# Editing a minibinder against UmuD

The starting design is a 66-residue minibinder that lies against the error-prone repair protein UmuD of Pseudomonas syringae pv. actinidiae.

Target sequence: MNVASIRKLLPSAQKLPVISGCATGGFPNPAADYYEPPVSLDELLNTRAPHVWVVRLQGNSMEGAGLFSGSRLVVDRAVEALAGRIVLAYVDNQPLVKRLSGSPAGWVLESEHPDYKPVTPLEYEAMEVFGVVTWSITPHVG

Starting binder: SYLRIMTQTIEGETPEEAAEDVKELAVLAGGKSTRIKNPDDVKILSVENLGDNIYRVTFEYEKIVR

The predicted pose of the binder on its target:
């Protein structure tokens, strides 16, 4: 079980300042100091869509995909579920974040960690893809 | 079909909001394996405040796939 909590996300018009500059390891060029407009996290993460939820991940089963314990995942129900995409699924009514892959018998839910076995159609009675993970936000402080 | 009891940990500003969001979630997540077609098909049994605007919502619904 790798979902700690879920939240419906409400739109916000707040915009955040953007600091621009060169990230190539050289010195910044002051004469190229172009203003970037403030960024809305809602616009960047597409959270204004009525089908967006945020999931808090727990455990390490998806760390090979860069999704860590404590990461928050933006889940978009309007994005088509396709093989290779990371999804939030309800497997026998339990939420699970996994990578989706196909088989002749149905969807397979794969972990991104060698110690976790795939969840195959033989191992569940019902599975519903709730939505596709489009973004992750991982805190680096506590 | 049979009645199934589940819990969902969810964030909300109030326990009432958490409960209503769980009903909406259950409608969206229920799919073909449940008889959940609208929020009224979900019965909230309890809402436990875990702190930090996090709630554990226990709810009941009808499941149709074994």
């Amino acid at each position: 079980m790798n979902v700690a909590s879920i939240r419906k996300l409400l739109p916000s018009a707040q915009k955040l300042p953007v600091i621009s500059g060169c990230a190539t390891g050289g010195f910044p060029n002051p004469a190229a100091d172009y203003y970037e407009p403030p960024v809305s996290l809602d616009e960047l993460l597409n959270t204004r869509a009525p089908h967006v939820w945020v999931v808090r991940l727990q455990g390490n089963s998806m760390e090979g995909a860069g999704l860590f314990s404590g990461s928050r995942l933006v889940v978009d129900r309007a994005v088509e579920a396709l093989a290779g995409r990371i999804v939030l699924a309800y497997v026998d009514n339990q939420p699970l974040v996994k990578r989706l892959s196909g088989s002749p018998a149905g969807w397979v839910l794969e972990s991104e960690h060698p110690d976790y076995k795939p969840v195959t159609p033989l191992e569940y009675e019902a599975m519903e893809v709730f939505g596709v993970v489009t973004w992750s936000i991982t805190p680096h402080v506590g | 079909s049979y009645l199934r009891i589940m819990t969902q940990t969810i964030e909300g500003e109030t326990p009432e909001e958490a409960a209503e969001d769980v009903k909406e979630l259950a409608v969206l997540a229920g799919g073909k394996s449940t008889r959940i077609k609208n929020p009224d098909d979900v019965k909230i049994l309890s809402v436990e405040n875990l702190g930090d605007n996090i709630y554990r919502v226990t709810f009941e619904y009808e499941k149709i796939v074994r």

The binder's first strand pairs with the target's strand at Ile6, while its helix rests on target Trp53, Tyr90 and Phe130. Polar contacts reach target Arg7 and Lys8 on one side and Asn93 on the other.

All structures and outcomes here are computed, and none has been tested by experiment. Each step edits the reference, the best design so far, and is compared with it. Edited residues always belong to the binder.

## Leu28Asn + Ala29Ser

What happens when two helix positions turn polar? Leu28 packs against target Trp53, Arg77 and Phe130, and Ala29 against target Tyr90 and Phe130. The pair is computed to be unfavorable, and the variant has no reliable placement. Polar groups probably suit this aromatic surface poorly, though neither edit is tested alone.

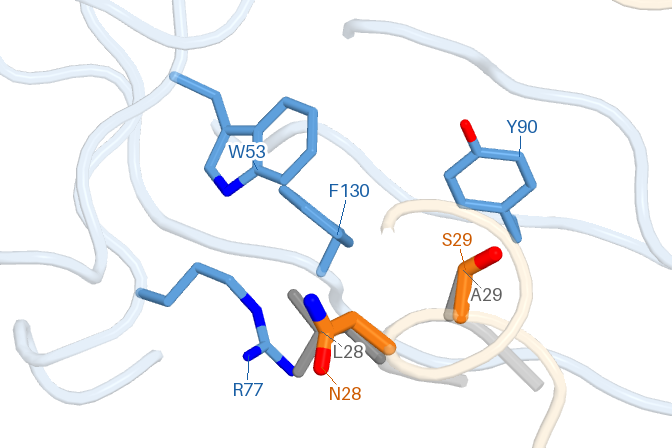
Leu28Asn + Ala29Ser by target Trp53, Arg77, Tyr90 and Phe130, with old side chains gray, new ones orange and target residues blue. Here and below, any dashes link polar atoms that lie close in one sampled model; the text counts only contacts that most of the models share.

## Gln8Val + Arg66Tyr

How do valine in the first strand and tyrosine at the tail fare? Gln8 touches target Ile6 and hydrogen bonds to target Tyr90, while Arg66 only grazes target Glu125. The variant comes out behind in the prediction, with its position uncertain. Valine cannot make glutamine's side-chain hydrogen bond, which may be the larger cost.

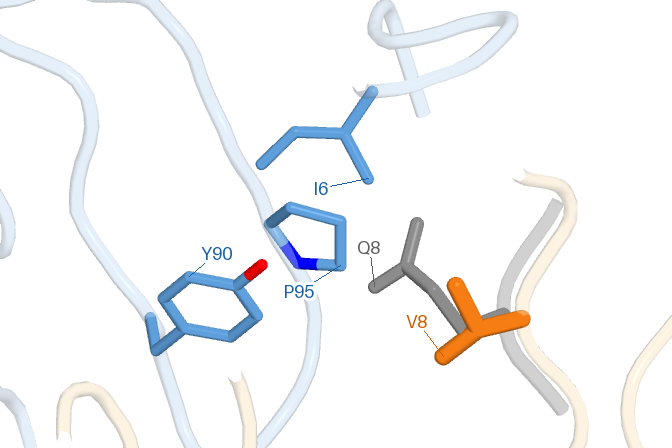
Gln8Val near target Ile6, Tyr90 and Pro95.

## Ile10Ala + Gly30Lys

What follows from shortening one side chain and adding another? Ile10 rests on target Ile6, and Gly30 lies at the fringe of target Asn93 and Glu128. These edits are expected to reduce affinity, and no dependable pose emerges. Alanine may leave Ile6 poorly covered, but the added lysine could also be responsible.

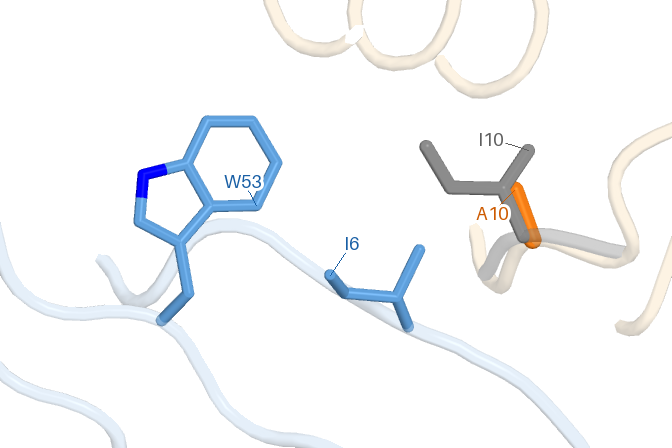
Ile10Ala beside target Ile6 and Trp53.

## Glu11Leu + Lys32Ile

Can hydrophobic residues stand in for two charged ones? Glu11 pairs through its backbone with target Ile6, hydrogen bonds to target Ser5 and forms salt bridges with target Arg7 and Arg56. Lys32 makes a backbone hydrogen bond with target Glu128. The result is computed to be unfavorable, without a trustworthy pose. Leucine offers the arginines no opposite charge, a plausible cause.

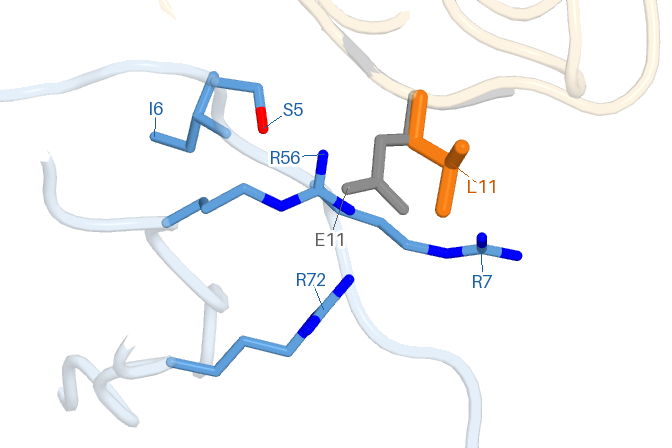
Glu11Leu, laid onto the earlier design's pose, with target Ser5, Ile6, Arg7, Arg56 and Arg72.

## Leu25Phe + Lys63Thr

How does an aromatic ring in the helix fare alongside a shorter residue in the third strand? Leu25 sits among target Ile6, Trp53, Tyr90 and Phe130, and Lys63 hydrogen bonds to target Asn93. The prediction puts this variant behind and cannot place it with confidence. Phenylalanine may be too bulky for the pocket, and threonine may fall short of Asn93.

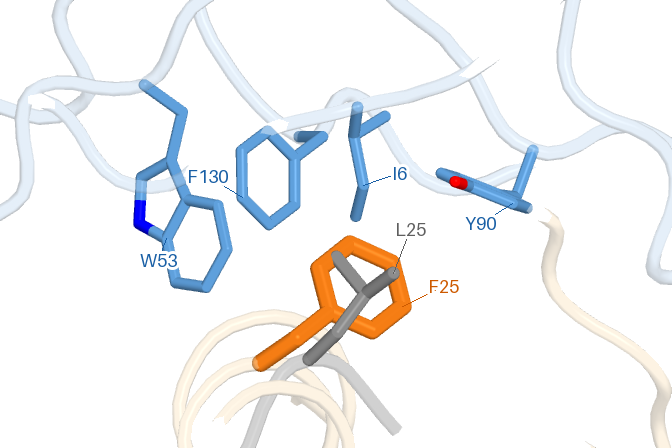
Leu25Phe among target Ile6, Trp53, Tyr90 and Phe130.

## Glu11Leu + Tyr61Thr

What does leucine at position 11 do with a different partner edit? Glu11 holds its salt bridges to target Arg7 and Arg56, and Tyr61 hydrogen bonds to target Asn93. Affinity is expected to fall, and the pose is again unresolved. Seeing this twice with Glu11Leu points toward the missing acid, although Tyr61Thr may add its own cost.

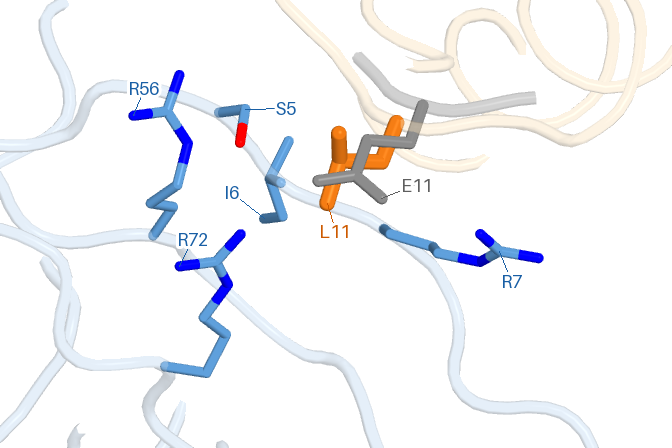
Glu11Leu facing target Ser5, Ile6, Arg7, Arg56 and Arg72.

## Glu13Asp + Leu25Ile

Do two conservative swaps matter? Glu13, in a loop, forms a salt bridge with target Arg7, and Leu25 fills the pocket of target Ile6, Trp53, Tyr90 and Phe130. Together they come out ahead in the prediction, and both enter the reference.

Asp13 and Ile25 keep those same partners, while a few contacts elsewhere lapse, including Glu11's salt bridge to target Arg7. The contacts do not explain the gain, though a subtly better fit is possible.

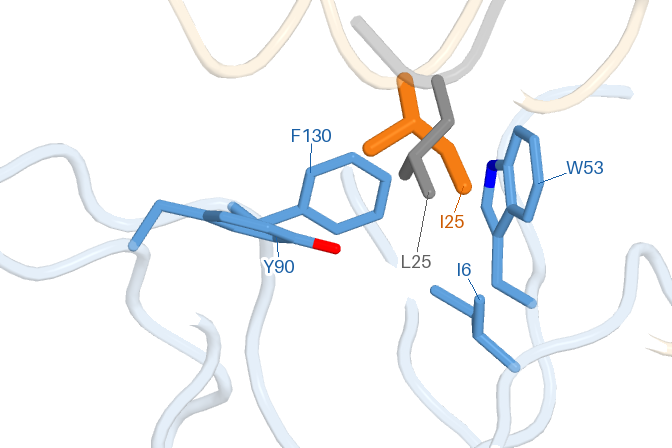
Leu25Ile surrounded by target Ile6, Trp53, Tyr90 and Phe130.

## Ile10Met

What does an unbranched side chain do at position 10? Ile10 packs against target Ile6. This single edit is expected to enhance affinity greatly and is carried forward.

Met10 still touches Ile6. Nearby, binder Gln8 gains packing on target Tyr90 and Thr9 on target Ala4. Binder Arg4 adds a hydrogen bond to target Asn93, while Glu11 loses one to target Ser5. Flexible methionine may let the whole strand settle more closely.

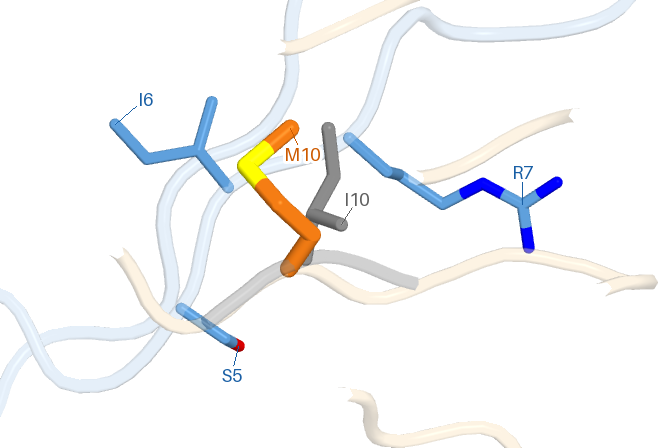
Ile10Met alongside target Ser5, Ile6 and Arg7.

## Thr9Phe + Ile25Ser

What if the strand gains a ring while the helix takes a small polar residue? Thr9 touches target Ala4 and Ser5 and pairs with the backbone of target Ile6. Ile25 now packs on target Trp53, Tyr90 and Phe130. The combination is computed to be strongly unfavorable.

Phe9 keeps the backbone pairing but loses Ala4. Ser25 no longer reaches Tyr90, and binder Gln8 lets go of it too. An underfilled hydrophobic pocket is a likely contributor.

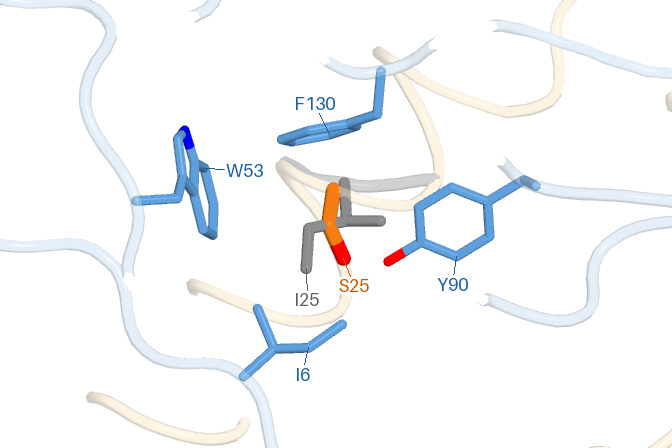
Ile25Ser with target Ile6, Trp53, Tyr90 and Phe130.

## Gly31Tyr + Lys32Arg

How does the loop after the helix respond to larger residues? Gly31 and Lys32 only brush target Glu128 in this reference. The variant finishes behind in the prediction.

Tyr31 packs on target Tyr90 and Asn93, and Arg32 on target Ala126 and Glu128. However, binder Arg4 loses its hydrogen bonds to target Asp92 and Asn93, so the new packing may come at their expense.

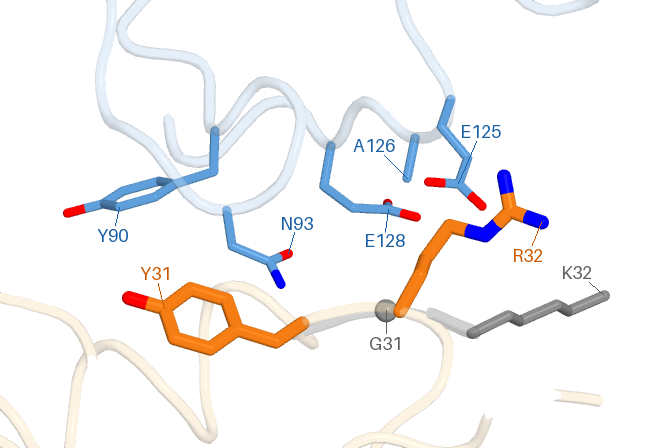
Gly31Tyr + Lys32Arg near target Tyr90, Asn93, Ala126 and Glu128.

## Met6Trp + Leu28Phe

What comes of aromatics in both strand and helix? Met6 lies against target Gln94, and Leu28 against target Arg77 and Phe130. The pair is expected to reduce affinity sharply.

Trp6 contacts target Asn93 and bonds to its backbone, while Phe28 extends to target Glu128 and Val129. Binder Arg4 again loses its hydrogen bonds, and Gln8 its packing on target Tyr90. The extra bulk may displace the strand.

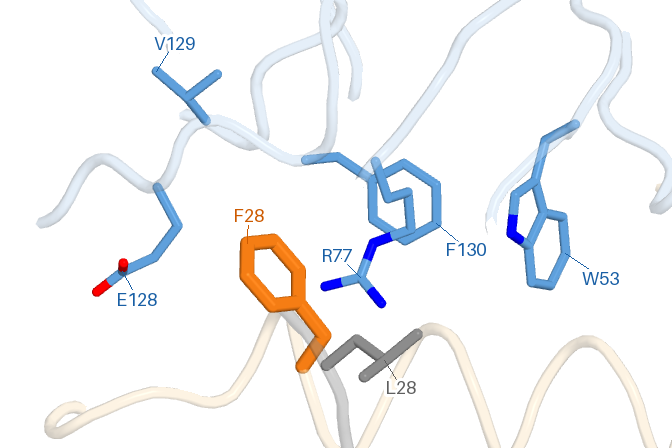
Leu28Phe by target Trp53, Arg77, Glu128, Val129 and Phe130.

## Glu11Thr + Gly12Tyr

How do threonine and tyrosine fare where the first strand ends? Glu11 pairs with the backbone of target Ile6 and now bridges to target Arg7 and Arg72. Gly12 makes only glancing contact with Arg7. The variant falls far behind in the prediction and has no credible pose. Threonine, like leucine, removes the charge, and tyrosine may also strain a turn suited to glycine.

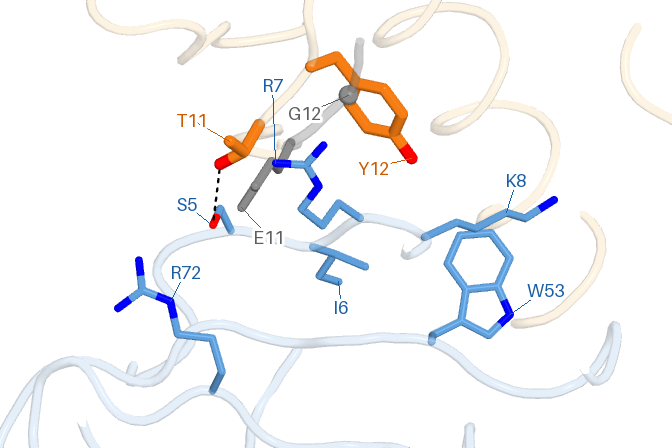
Glu11Thr + Gly12Tyr near target Ser5, Ile6, Arg7, Lys8 and Arg72.

## Arg4Glu + Met6Asn

What do a charge reversal and a small amide do early in the strand? Arg4 hydrogen bonds to target Asn93 and the backbone of target Asp92, and Met6 packs on target Gln94. The change is computed to be favorable, so the reference takes both edits.

Glu4 keeps a bond to Asn93, and Asn6 bonds to Gln94 and the backbone of Asn93, although binder Tyr61 loses its hold there. Tryptophan at position 6 reached that backbone too, so asparagine's compact size or its bond to Gln94 may matter more. Glu4 could share the credit.

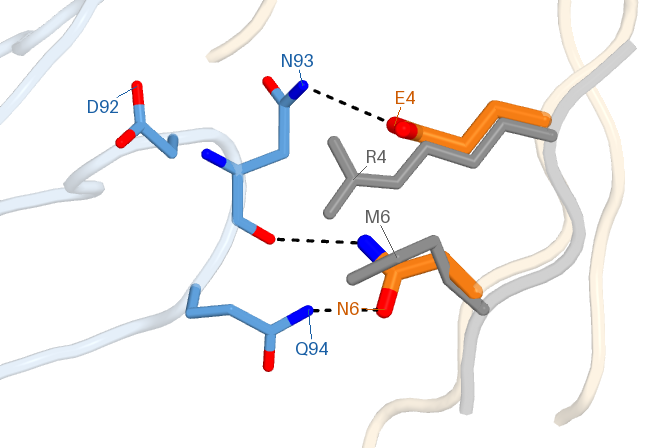
Arg4Glu + Met6Asn against target Asp92, Asn93 and Gln94.

## Gly31Trp + Lys32Val

What about tryptophan and valine in the loop after the helix? Gly31 and Lys32 still just skim target Glu128. The prediction comes out about level, and the reference stays.

Trp31 packs on target Tyr90 and Asn93, while Val32 touches target Ala126 and makes a backbone hydrogen bond with Glu128. The added contacts do not explain the tie, though replacing a flexible glycine might offset them.

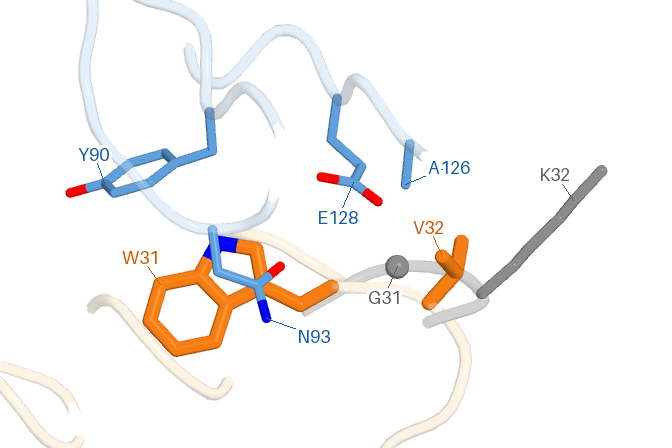
Gly31Trp + Lys32Val beside target Tyr90, Asn93, Ala126 and Glu128.

## Asp21Leu + Thr34His

How does leucine in the helix fare together with histidine in the loop? Asp21 packs on target Trp53, and Thr34 has only a faint contact with target Asn93. A large drop in affinity is expected.

Leu21 touches target Lys8 as well as Trp53, and His34 finds no lasting partner. Binder Asp13 and Glu17 both lose their salt bridges to target Arg7. Removing an acid beside this basic stretch may unsettle the surrounding charge network.

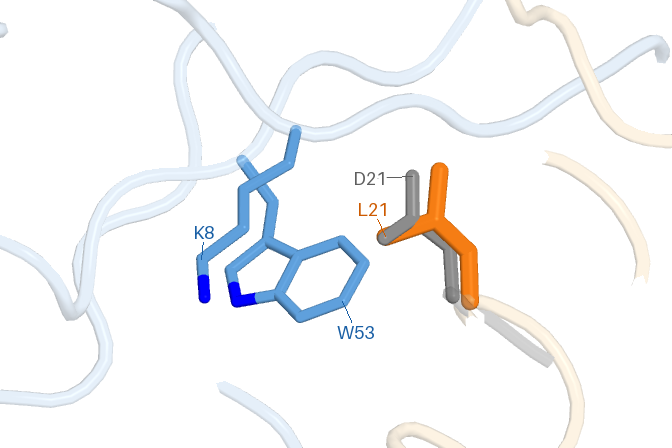
Asp21Leu next to target Lys8 and Trp53.

## Asp13Tyr + Ala29His

What happens with rings at positions 13 and 29? Asp13 forms a salt bridge with target Arg7, and Ala29 rests on target Tyr90. This pairing is computed to be unfavorable.

Tyr13 packs on target Leu10 instead, and His29 stays against Tyr90. Binder Glu17 also loses its bridge to Arg7, so weakened charge pairing is a reasonable explanation.

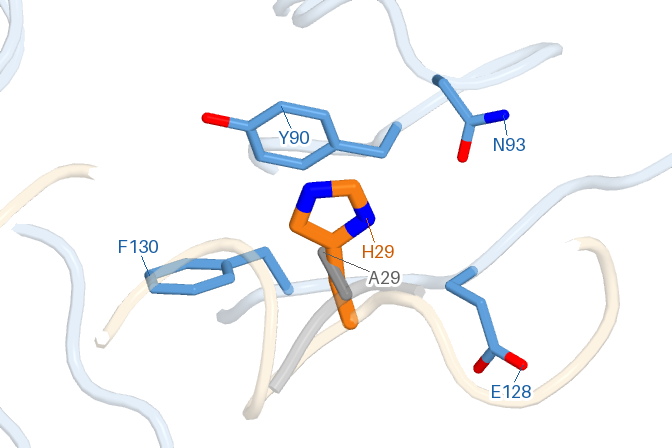
Ala29His near target Tyr90, Asn93, Glu128 and Phe130.

## Gln8Ile + Ile25Leu

What if position 8 turns hydrophobic and position 25 returns to leucine? Gln8 hydrogen bonds to target Tyr90, and Ile25 contacts target Ile6, Trp53, Tyr90 and Phe130. The prediction places the variant far behind.

Leu25 keeps the same partners, while Ile8 packs on Ile6 and gives up the hydrogen bond. That echoes Gln8Val and suggests the amide matters, but undoing Leu25Ile may also contribute.

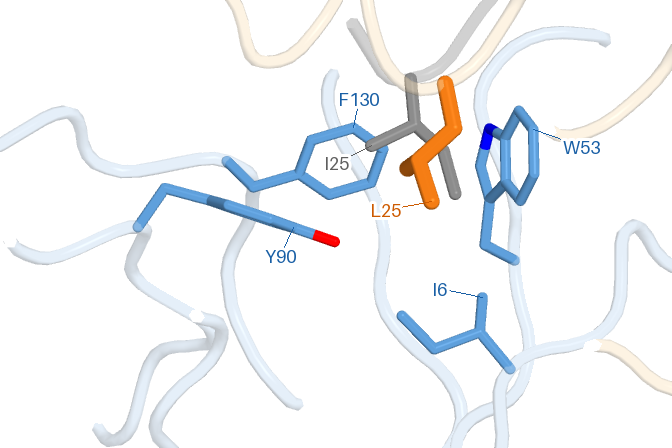
Ile25Leu amid target Ile6, Trp53, Tyr90 and Phe130.

## Gly30Phe + Ile54Val

How does a ring at the end of the helix fare with a trimmed third strand? Gly30 scarcely meets target Asn93, and Ile54 scarcely meets target Ser5. The edits are expected to enhance affinity, and both are kept.

Phe30 packs on target Tyr90 and Asn93, while Val54 has no stable target contact. Binder Glu11 regains target Ser5, and Lys32 bonds to the backbone of target Met127. The ring probably covers surface that glycine left open and charged lysine suited poorly, though its effect is not isolated.

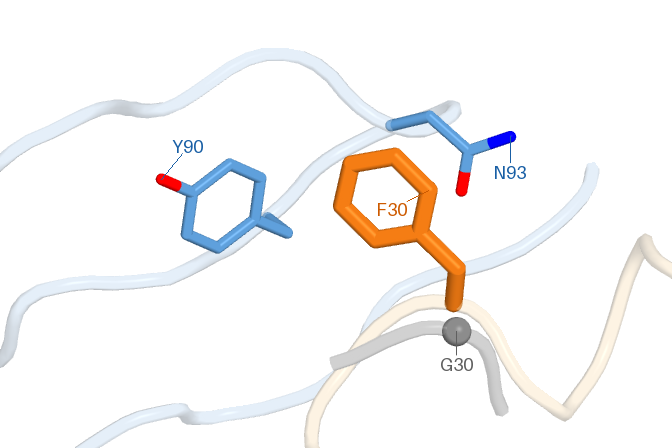
Gly30Phe against target Tyr90 and Asn93.

## The resulting design

The best design overall carries Arg4Glu + Met6Asn + Ile10Met + Glu13Asp + Leu25Ile + Gly30Phe + Ile54Val. It comes out far ahead of the start in the prediction, with a confidently modelled interface.

Final binder: SYLEINTQTMEGDTPEEAAEDVKEIAVLAFGKSTRIKNPDDVKILSVENLGDNVYRVTFEYEKIVR

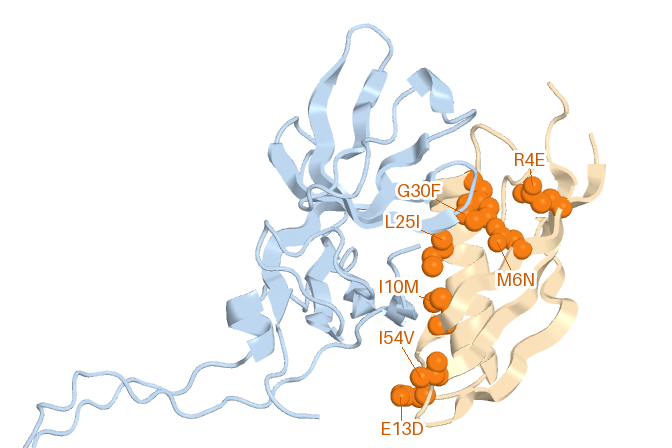
The whole final complex, with the target pale blue, the binder pale orange and side chains that differ from the start as orange spheres.

## What this target wants

The predictions favor a binder strand paired with target Ile6 through positions 9 and 11, with flexible methionine at 10, the only edit tested alone. On the helix, they favor hydrophobic side chains against target Trp53, Tyr90 and Phe130: isoleucine at 25, leucine at 28, alanine at 29 and phenylalanine at 30.

Around this core, they favor acids at binder positions 11, 13, 17, 21 and 24, along the side bearing target Arg7, Lys8 and Arg72. Binder Gln8 supplies a hydrogen bond to target Tyr90, and Glu4 and Asn6 suit target Asn93 and Gln94.

Judging from paired edits, the predictions discourage removing the acids at 11, 13 or 21, making position 8 hydrophobic, and putting either small polar residues or aromatic rings at 25 and 28. Rings at 31 add contacts without a predicted gain, so extra packing is best weighed against the hydrogen bonds and salt bridges it may disturb.